Designing a minibinder against a four helix bundle protein

An exposed phenylalanine stands out at this site, among aliphatic side chains and many lysines. The target is a four helix bundle protein from Bacteria candidate phyla, and the 66-residue binder meets it mainly through its second and third helices.

Target: MTTSNPLPEKALRFSIHAVQVCQKMIKQREYVLSKQLLKSATSIGANIEEAKYAQSKRDFLSKMNIALKEASETQYWIKVIRASGYGSDEVWNPLATEAHELTALLVAITKTLKRKLQLENDDHC

Starting binder: MSKVDEKEVKKKAKEFVKKHDKKEIKENQEYLFYLEAASISDDEDLTIDEKVEATELFIDEVEKLL

Here is the predicted structure of the unmutated complex.
């Protein structure tokens, strides 16, 4: 049986995984970096969910660009936390890979939509 | 060398348009299928770059059919 995994579902699974990792950090009394990671990581999916109800193509692109910015910020926080000596590669490698995949997919989607919006503007003239 | 099977991606794009009716896609915020495109790249044998390539190709093929 084939299981569909569209972008909102990928982002939700990432958010849940990020929550689990951040909960481990909080148990170790790391409250500052874990809060930054948790906020940006869960915002990716939240903005993708908002994009489902966009009022226009440009509104949809705007929401997806916000999700992309949050994905980029998430990758940054993962790098900072790893460089600071928290956790092991066994914890961080899967999460970092997921964040990179989300970022790459968001870039592909926003780039393609931006190109299509430019073509529509040219045709309108 | 890309492991992306372009014929399979195009086949899935045609199946998607058949399943969701062109009129429905166009009238109901036609860009929402962009969110579904990530499913085409859900193959752990693909690198992230290959997943992006498949996703972009799927989007382009669906738009050609609309």
């Amino acid at each position: 049986m084939t299981t569909s995994n569209p972008l909102p579902e990928k982002a939700l699974r990432f958010s849940i995984h990020a929550v689990q990792v951040c909960q481990k950090m909080i148990k170790q009394r790391e409250y500052v970096l874990s809060k930054q990671l948790l906020k940006s990581a869960t915002s990716i999916g939240a903005n993708i969910e908002e994009a489902k109800y966009a009022q226009s193509k440009r509104d949809f692109l705007s929401k997806m660009n916000i999700a992309l910015k949050e994905a980029s910020e998430t990758q940054y926080w993962i790098k900072v936390i790893r460089a600071s000596g928290y956790g092991s590669d066994e914890v961080w490698n899967p999460l970092a890979t997921e964040a990179h995949e989300l970022t790459a997919l968001l870039v592909a989607i926003t780039k393609t939509l931006k190109r299509k919006l430019q073509l529509e503007n040219d045709d309108h003239c | 060398m890309s492991k992306v099977d372009e014929k399979e991606v195009k086949k899935k794009a045609k199946e998607f348009v058949k399943k969701h009716d062109k009129k429905e896609i166009k009238e109901n915020q036609e860009y929402l299928f962009y969110l579904e495109a990530a499913s085409i790249s859900d193959d752990e044998d693909l690198t992230i770059d290959e997943k992006v390539e498949a996703t972009e190709l799927f989007i382009d093929e669906v738009e050609k059919l609309l």

All structures and outcomes here are computed predictions, so real binding may differ. Each round is compared with the parent sequence, meaning the best design so far, and its changes are dropped unless stated otherwise.

1. Changing tyrosine 31 to leucine, tyrosine 34 to threonine and isoleucine 48 to asparagine is expected to give a much weaker binder. Both tyrosines originally lie against target Phe60, and the isoleucine against target His100 and Glu101. The variant has no reliable placement, plausibly because so much packing surface disappears.

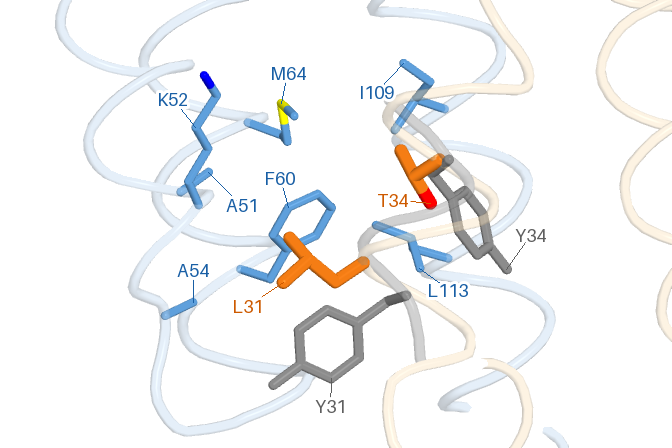
Tyrosine 31 to leucine and tyrosine 34 to threonine near target Phe60, with old side chains gray, new ones orange and target residues blue. These views use one predicted model apiece and draw its polar contacts as dashes; only those that persist from model to model count as bonds in the text.

2. Leucine 32 to isoleucine, glutamate 56 to serine and isoleucine 59 to tyrosine make a design far inferior by the score. Serine cannot replace the salt bridge to target Lys111, and tyrosine may crowd target Thr112, but the pose is too uncertain to tell.

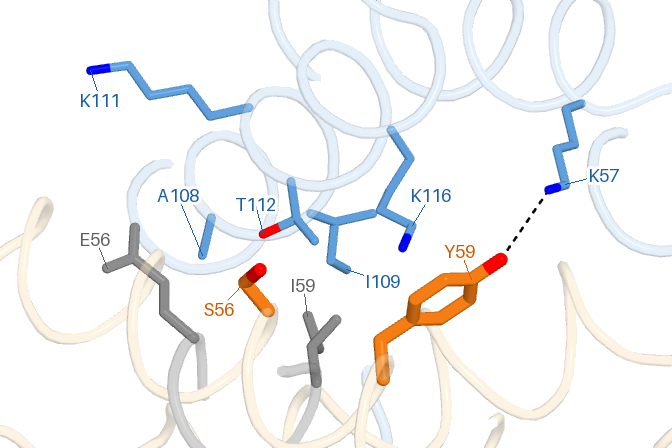
Isoleucine 59 to tyrosine and glutamate 56 to serine near target Lys111 and Thr112.

3. With glutamate 30 to phenylalanine, phenylalanine 33 to tyrosine and glutamate 63 to tryptophan, a much stronger binder is expected. Phe30 rests on target Ser56 and Lys57, giving up a salt bridge but removing a negative charge near target Glu120. Trp63 also gives up a salt bridge, covering target Lys116 and Leu119 and hydrogen bonding to Glu120. Tyr33 makes no lasting contact. Less repulsion and more packing may explain the gain, and all three changes enter the parent sequence.

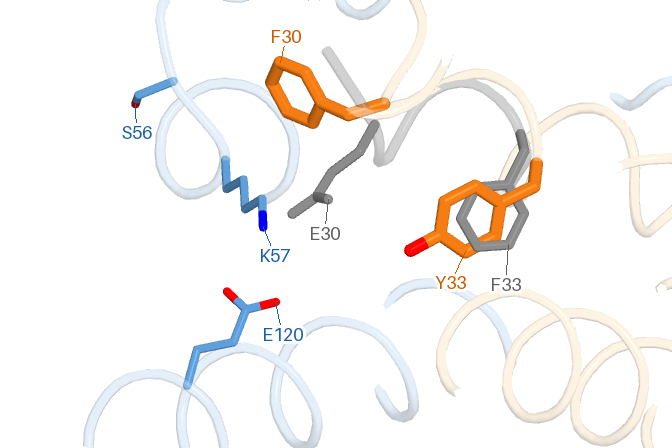
Glutamate 30 to phenylalanine and phenylalanine 33 to tyrosine, with target Ser56, Lys57 and Glu120.

4. Tyrosine 34 to phenylalanine, serine 39 to alanine and tryptophan 63 to glutamate are together far inferior by the score. Phe34 keeps its packing, but Ala39 loses the hydrogen bond to the backbone of target Asn5, and Glu63 trades the tryptophan's contacts for a salt bridge to target Lys116. The binder shifts, taking its Leu35 off target Phe60 and Met64.

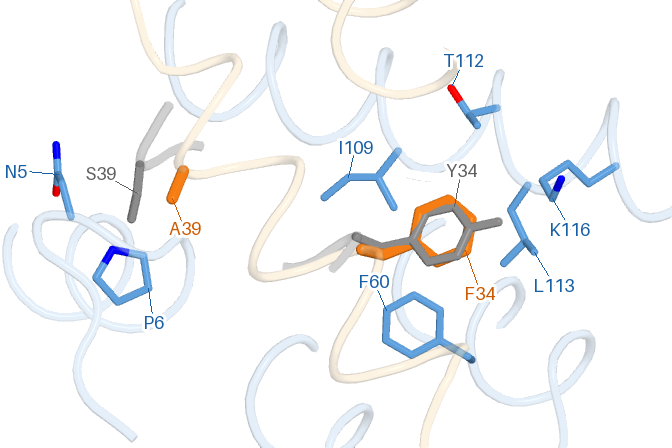
Tyrosine 34 to phenylalanine and serine 39 to alanine near target Phe60 and Asn5.

5. Tyrosine 34 to glutamate, alanine 38 to glutamate and aspartate 42 to threonine give a much weaker predicted binder. The pose changes, neither glutamate finds a steady partner, and the salt bridge from Asp42 to target Lys10 is gone. Charge probably suits the greasy target patch of Phe60, Ile109 and Leu113 poorly.

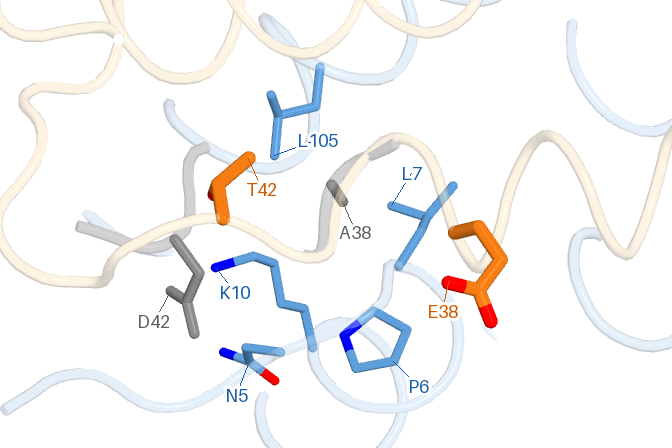
Aspartate 42 to threonine and alanine 38 to glutamate near target Leu7 and Lys10.

6. After serine 39 to proline, aspartate 60 to glutamate and tryptophan 63 to lysine, the design is far inferior by the score. No dependable pose emerges. Proline may distort the second helix and cannot offer serine's hydroxyl to target Asn5, while lysine would bring positive charge beside target Lys116.

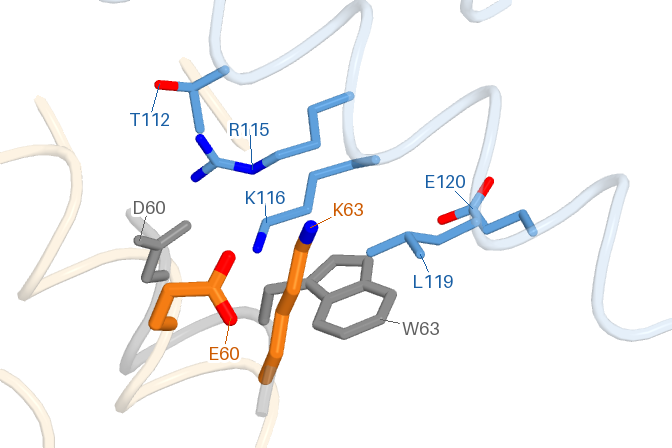
Tryptophan 63 to lysine and aspartate 60 to glutamate, laid onto the earlier pose near target Arg115 and Lys116.

7. Tyrosine 31 to tryptophan, alanine 38 to valine and isoleucine 48 to asparagine are expected to weaken binding greatly. The model cannot settle on a complex. Larger side chains may fit poorly against target Phe60 and Leu7, and asparagine removes a nonpolar partner for target His100 and Glu101.

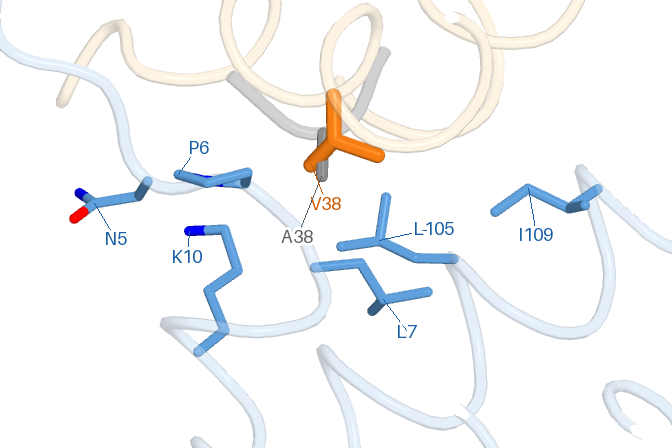
Alanine 38 to valine near target Pro6, Leu7 and Lys10.

8. Leucine 35 to phenylalanine, isoleucine 59 to valine and tryptophan 63 to glutamate yield a design superior by the score. Phe35 loses a backbone hydrogen bond but keeps packing with target Leu7, Pro8, Phe60 and Met64, and also reaches target Ile48 and Lys52, suggesting a better filled pocket. Val59 touches target Thr112 and Lys116, and Glu63 forms salt bridges with target Lys57 and Lys116. This becomes the parent sequence. Glutamate 63 also appears in round 4, so one group's outcome need not apply to each member.

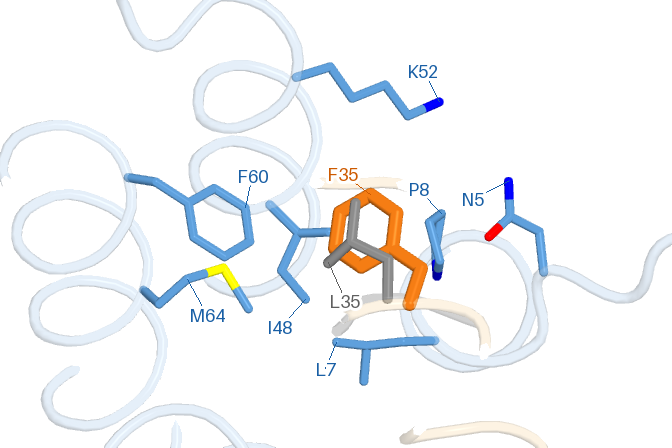
Leucine 35 to phenylalanine among target Leu7, Pro8, Ile48, Lys52, Phe60 and Met64.

9. Leucine 32 to lysine, tyrosine 34 to phenylalanine and aspartate 60 to arginine are expected to make a weaker binder. Position 32 stays out of contact, and Phe34 still meets target Phe60. The likeliest cost is the charge reversal, which removes salt bridges to target Arg115 and Lys116.

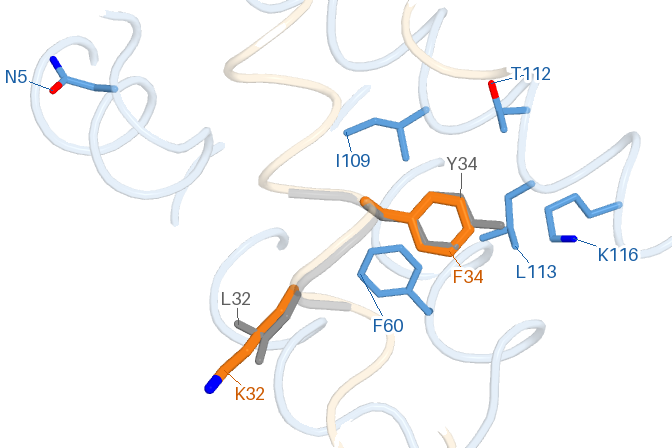
Tyrosine 34 to phenylalanine and leucine 32 to lysine, with target Phe60, Ile109 and Leu113.

10. With tyrosine 31 to isoleucine, tyrosine 34 to leucine and threonine 47 to serine, the result is far inferior by the score. Both aliphatic replacements still touch target Phe60, but Ile31 loses target Lys52 and Leu34 loses target Thr112. The salt bridge from Glu63 to target Lys57 also goes. Position 47 has no steady contact either way, which points toward the missing rings.

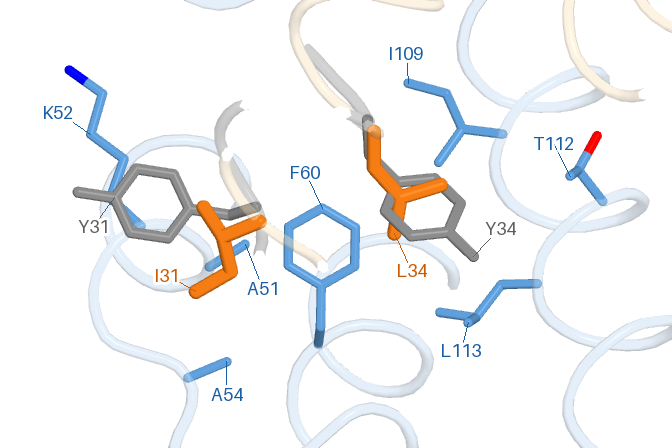
Tyrosine 34 to leucine and tyrosine 31 to isoleucine near target Lys52, Phe60 and Thr112.

11. Phenylalanine 30 to tyrosine, glutamate 56 to glutamine and aspartate 60 to valine sharply weaken predicted binding. Tyr30 no longer reaches target Phe60, Gln56 holds target Arg115 by a hydrogen bond instead of a salt bridge, and Val60 finds no partner. Neutralizing two acids opposite this basic patch is probably costly.

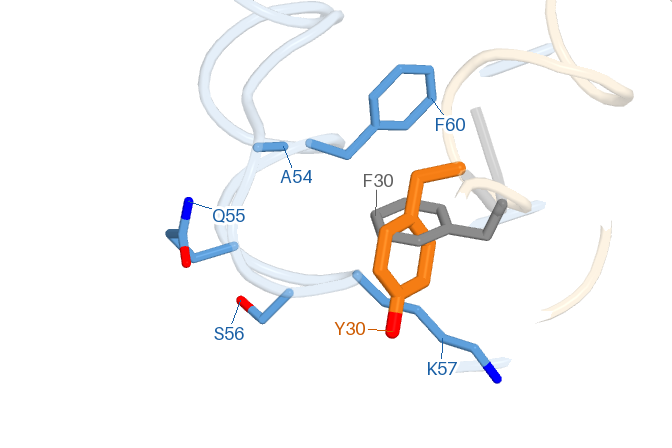
Phenylalanine 30 to tyrosine near target Ser56, Lys57 and Phe60.

12. Alanine 38 to phenylalanine, threonine 55 to alanine and glutamate 63 to tryptophan prove far inferior by the score. Placement becomes uncertain. Ala38 only grazes target Leu7, Leu105 and Ile109, yet there may be no room for a ring. Alanine also trims the side chain that lies on target Ala108 and Thr112.

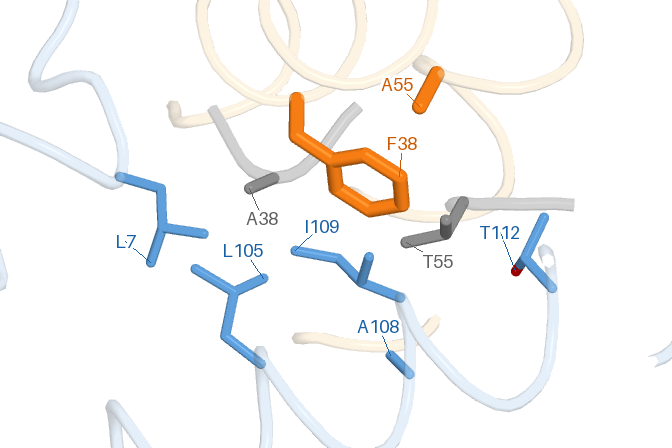
Alanine 38 to phenylalanine and threonine 55 to alanine near target Leu105, Ala108 and Ile109.

13. Aspartate 43 to tyrosine, glutamate 44 to alanine and glutamate 56 to lysine produce what is expected to be a much weaker binder. Both loop positions lose touch with target Glu101. Lys56 forfeits the salt bridge to target Arg115 and may be repelled by it.

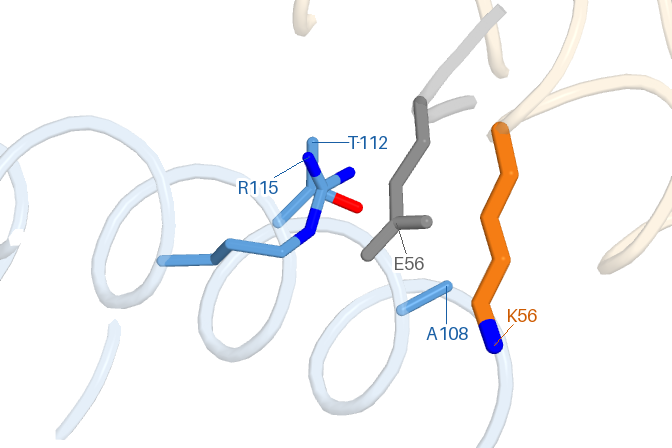
Glutamate 56 to lysine near target Thr112 and Arg115.

14. Phenylalanine 30 to leucine, aspartate 42 to asparagine and valine 52 to isoleucine are inferior by the score. Leu30 merely brushes target Ala54 and Gln55, and Asn42 swaps the salt bridge with target Lys10 for a hydrogen bond. Ile52 keeps target Ala108 and Lys111, so the other two changes look more responsible.

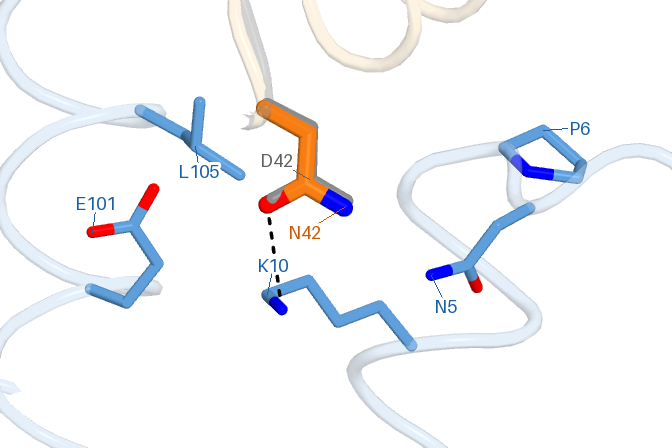
Aspartate 42 to asparagine near target Lys10 and Leu105.

15. From phenylalanine 30 to leucine, alanine 38 to aspartate and glutamate 44 to phenylalanine, a much weaker binder is expected. Asp38 gains a salt bridge to target Lys10 and a hydrogen bond to the backbone of target Leu7, while Phe44 stays on target Glu101. However, Leu30 leaves target Ser56, Lys57 and Phe60, and binder Asp42 loses packing. These losses, perhaps with the cost of burying an acid, seem to outweigh the new bonds.

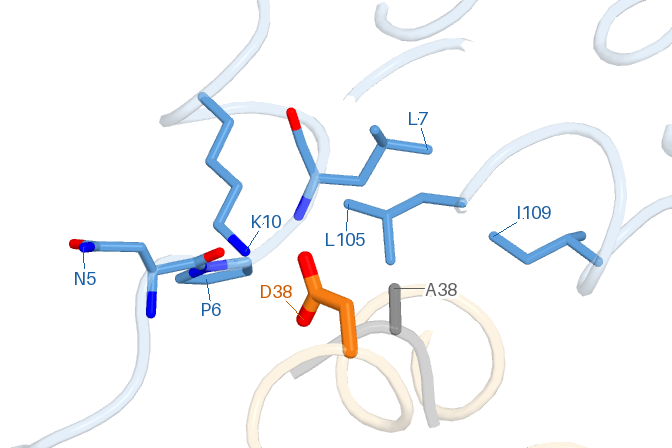
Alanine 38 to aspartate near target Leu7, Lys10 and Leu105.

16. Tyrosine 31 to lysine, glutamate 56 to methionine and aspartate 60 to arginine leave the design far inferior by the score. There is no trustworthy pose to inspect, but the changes remove a ring from target Phe60 and two acids facing target Arg115, while adding positive charge opposite a basic surface.

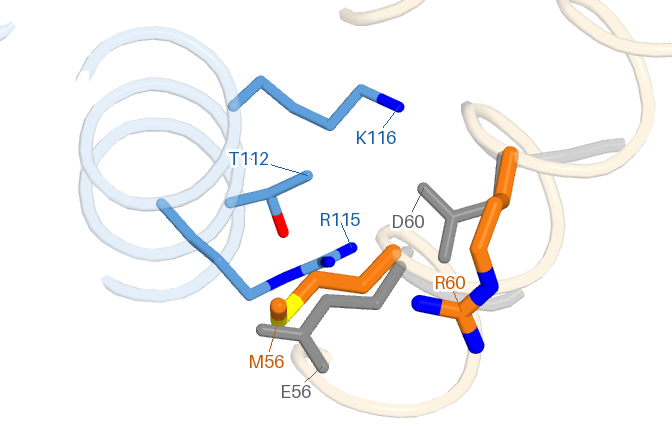
Glutamate 56 to methionine and aspartate 60 to arginine, laid onto the earlier pose near target Arg115 and Lys116.

The best design comes from round 8 and is expected to be a much stronger binder than the start, with a confidently modelled interface. It carries Phe30, Tyr33 (now hydrogen bonded to target Lys57), Phe35 and Val59, with position 63 back to glutamate.

Final binder: MSKVDEKEVKKKAKEFVKKHDKKEIKENQFYLYYFEAASISDDEDLTIDEKVEATELFVDEVEKLL

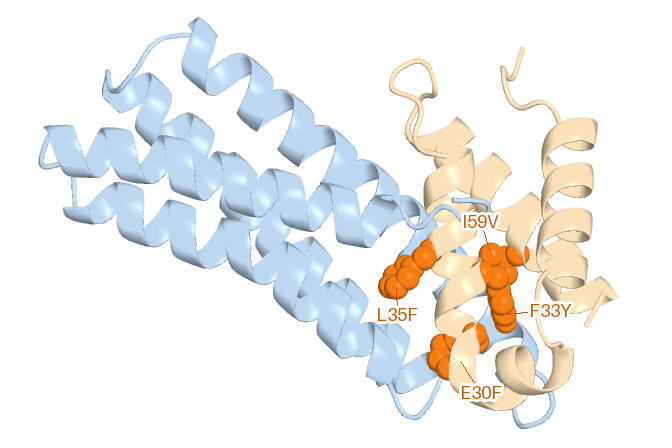
The final complex, with the target pale blue, the binder pale orange and side chains that differ from the start as orange spheres.

For this target, the predictions favor aromatic rings on the binder's second helix: Phe30, Tyr31 and Tyr34 around target Phe60, and Phe35 in the pocket beside target Met64. On the third helix they favor compact side chains at 52, 55 and 59 along target Ala108 and Thr112, and acids at 56, 60 and 63 facing target Arg115, Lys116 and Lys57, though tryptophan at 63 also appears in an improved design. In the binder's loop, they favor Asp42 paired with target Lys10.

Since changes always come in groups, each preference is an inference. The predictions argue against replacing those rings with aliphatic or charged residues, neutralizing or reversing the acids at 56 and 60, and putting anything larger than alanine at binder position 38.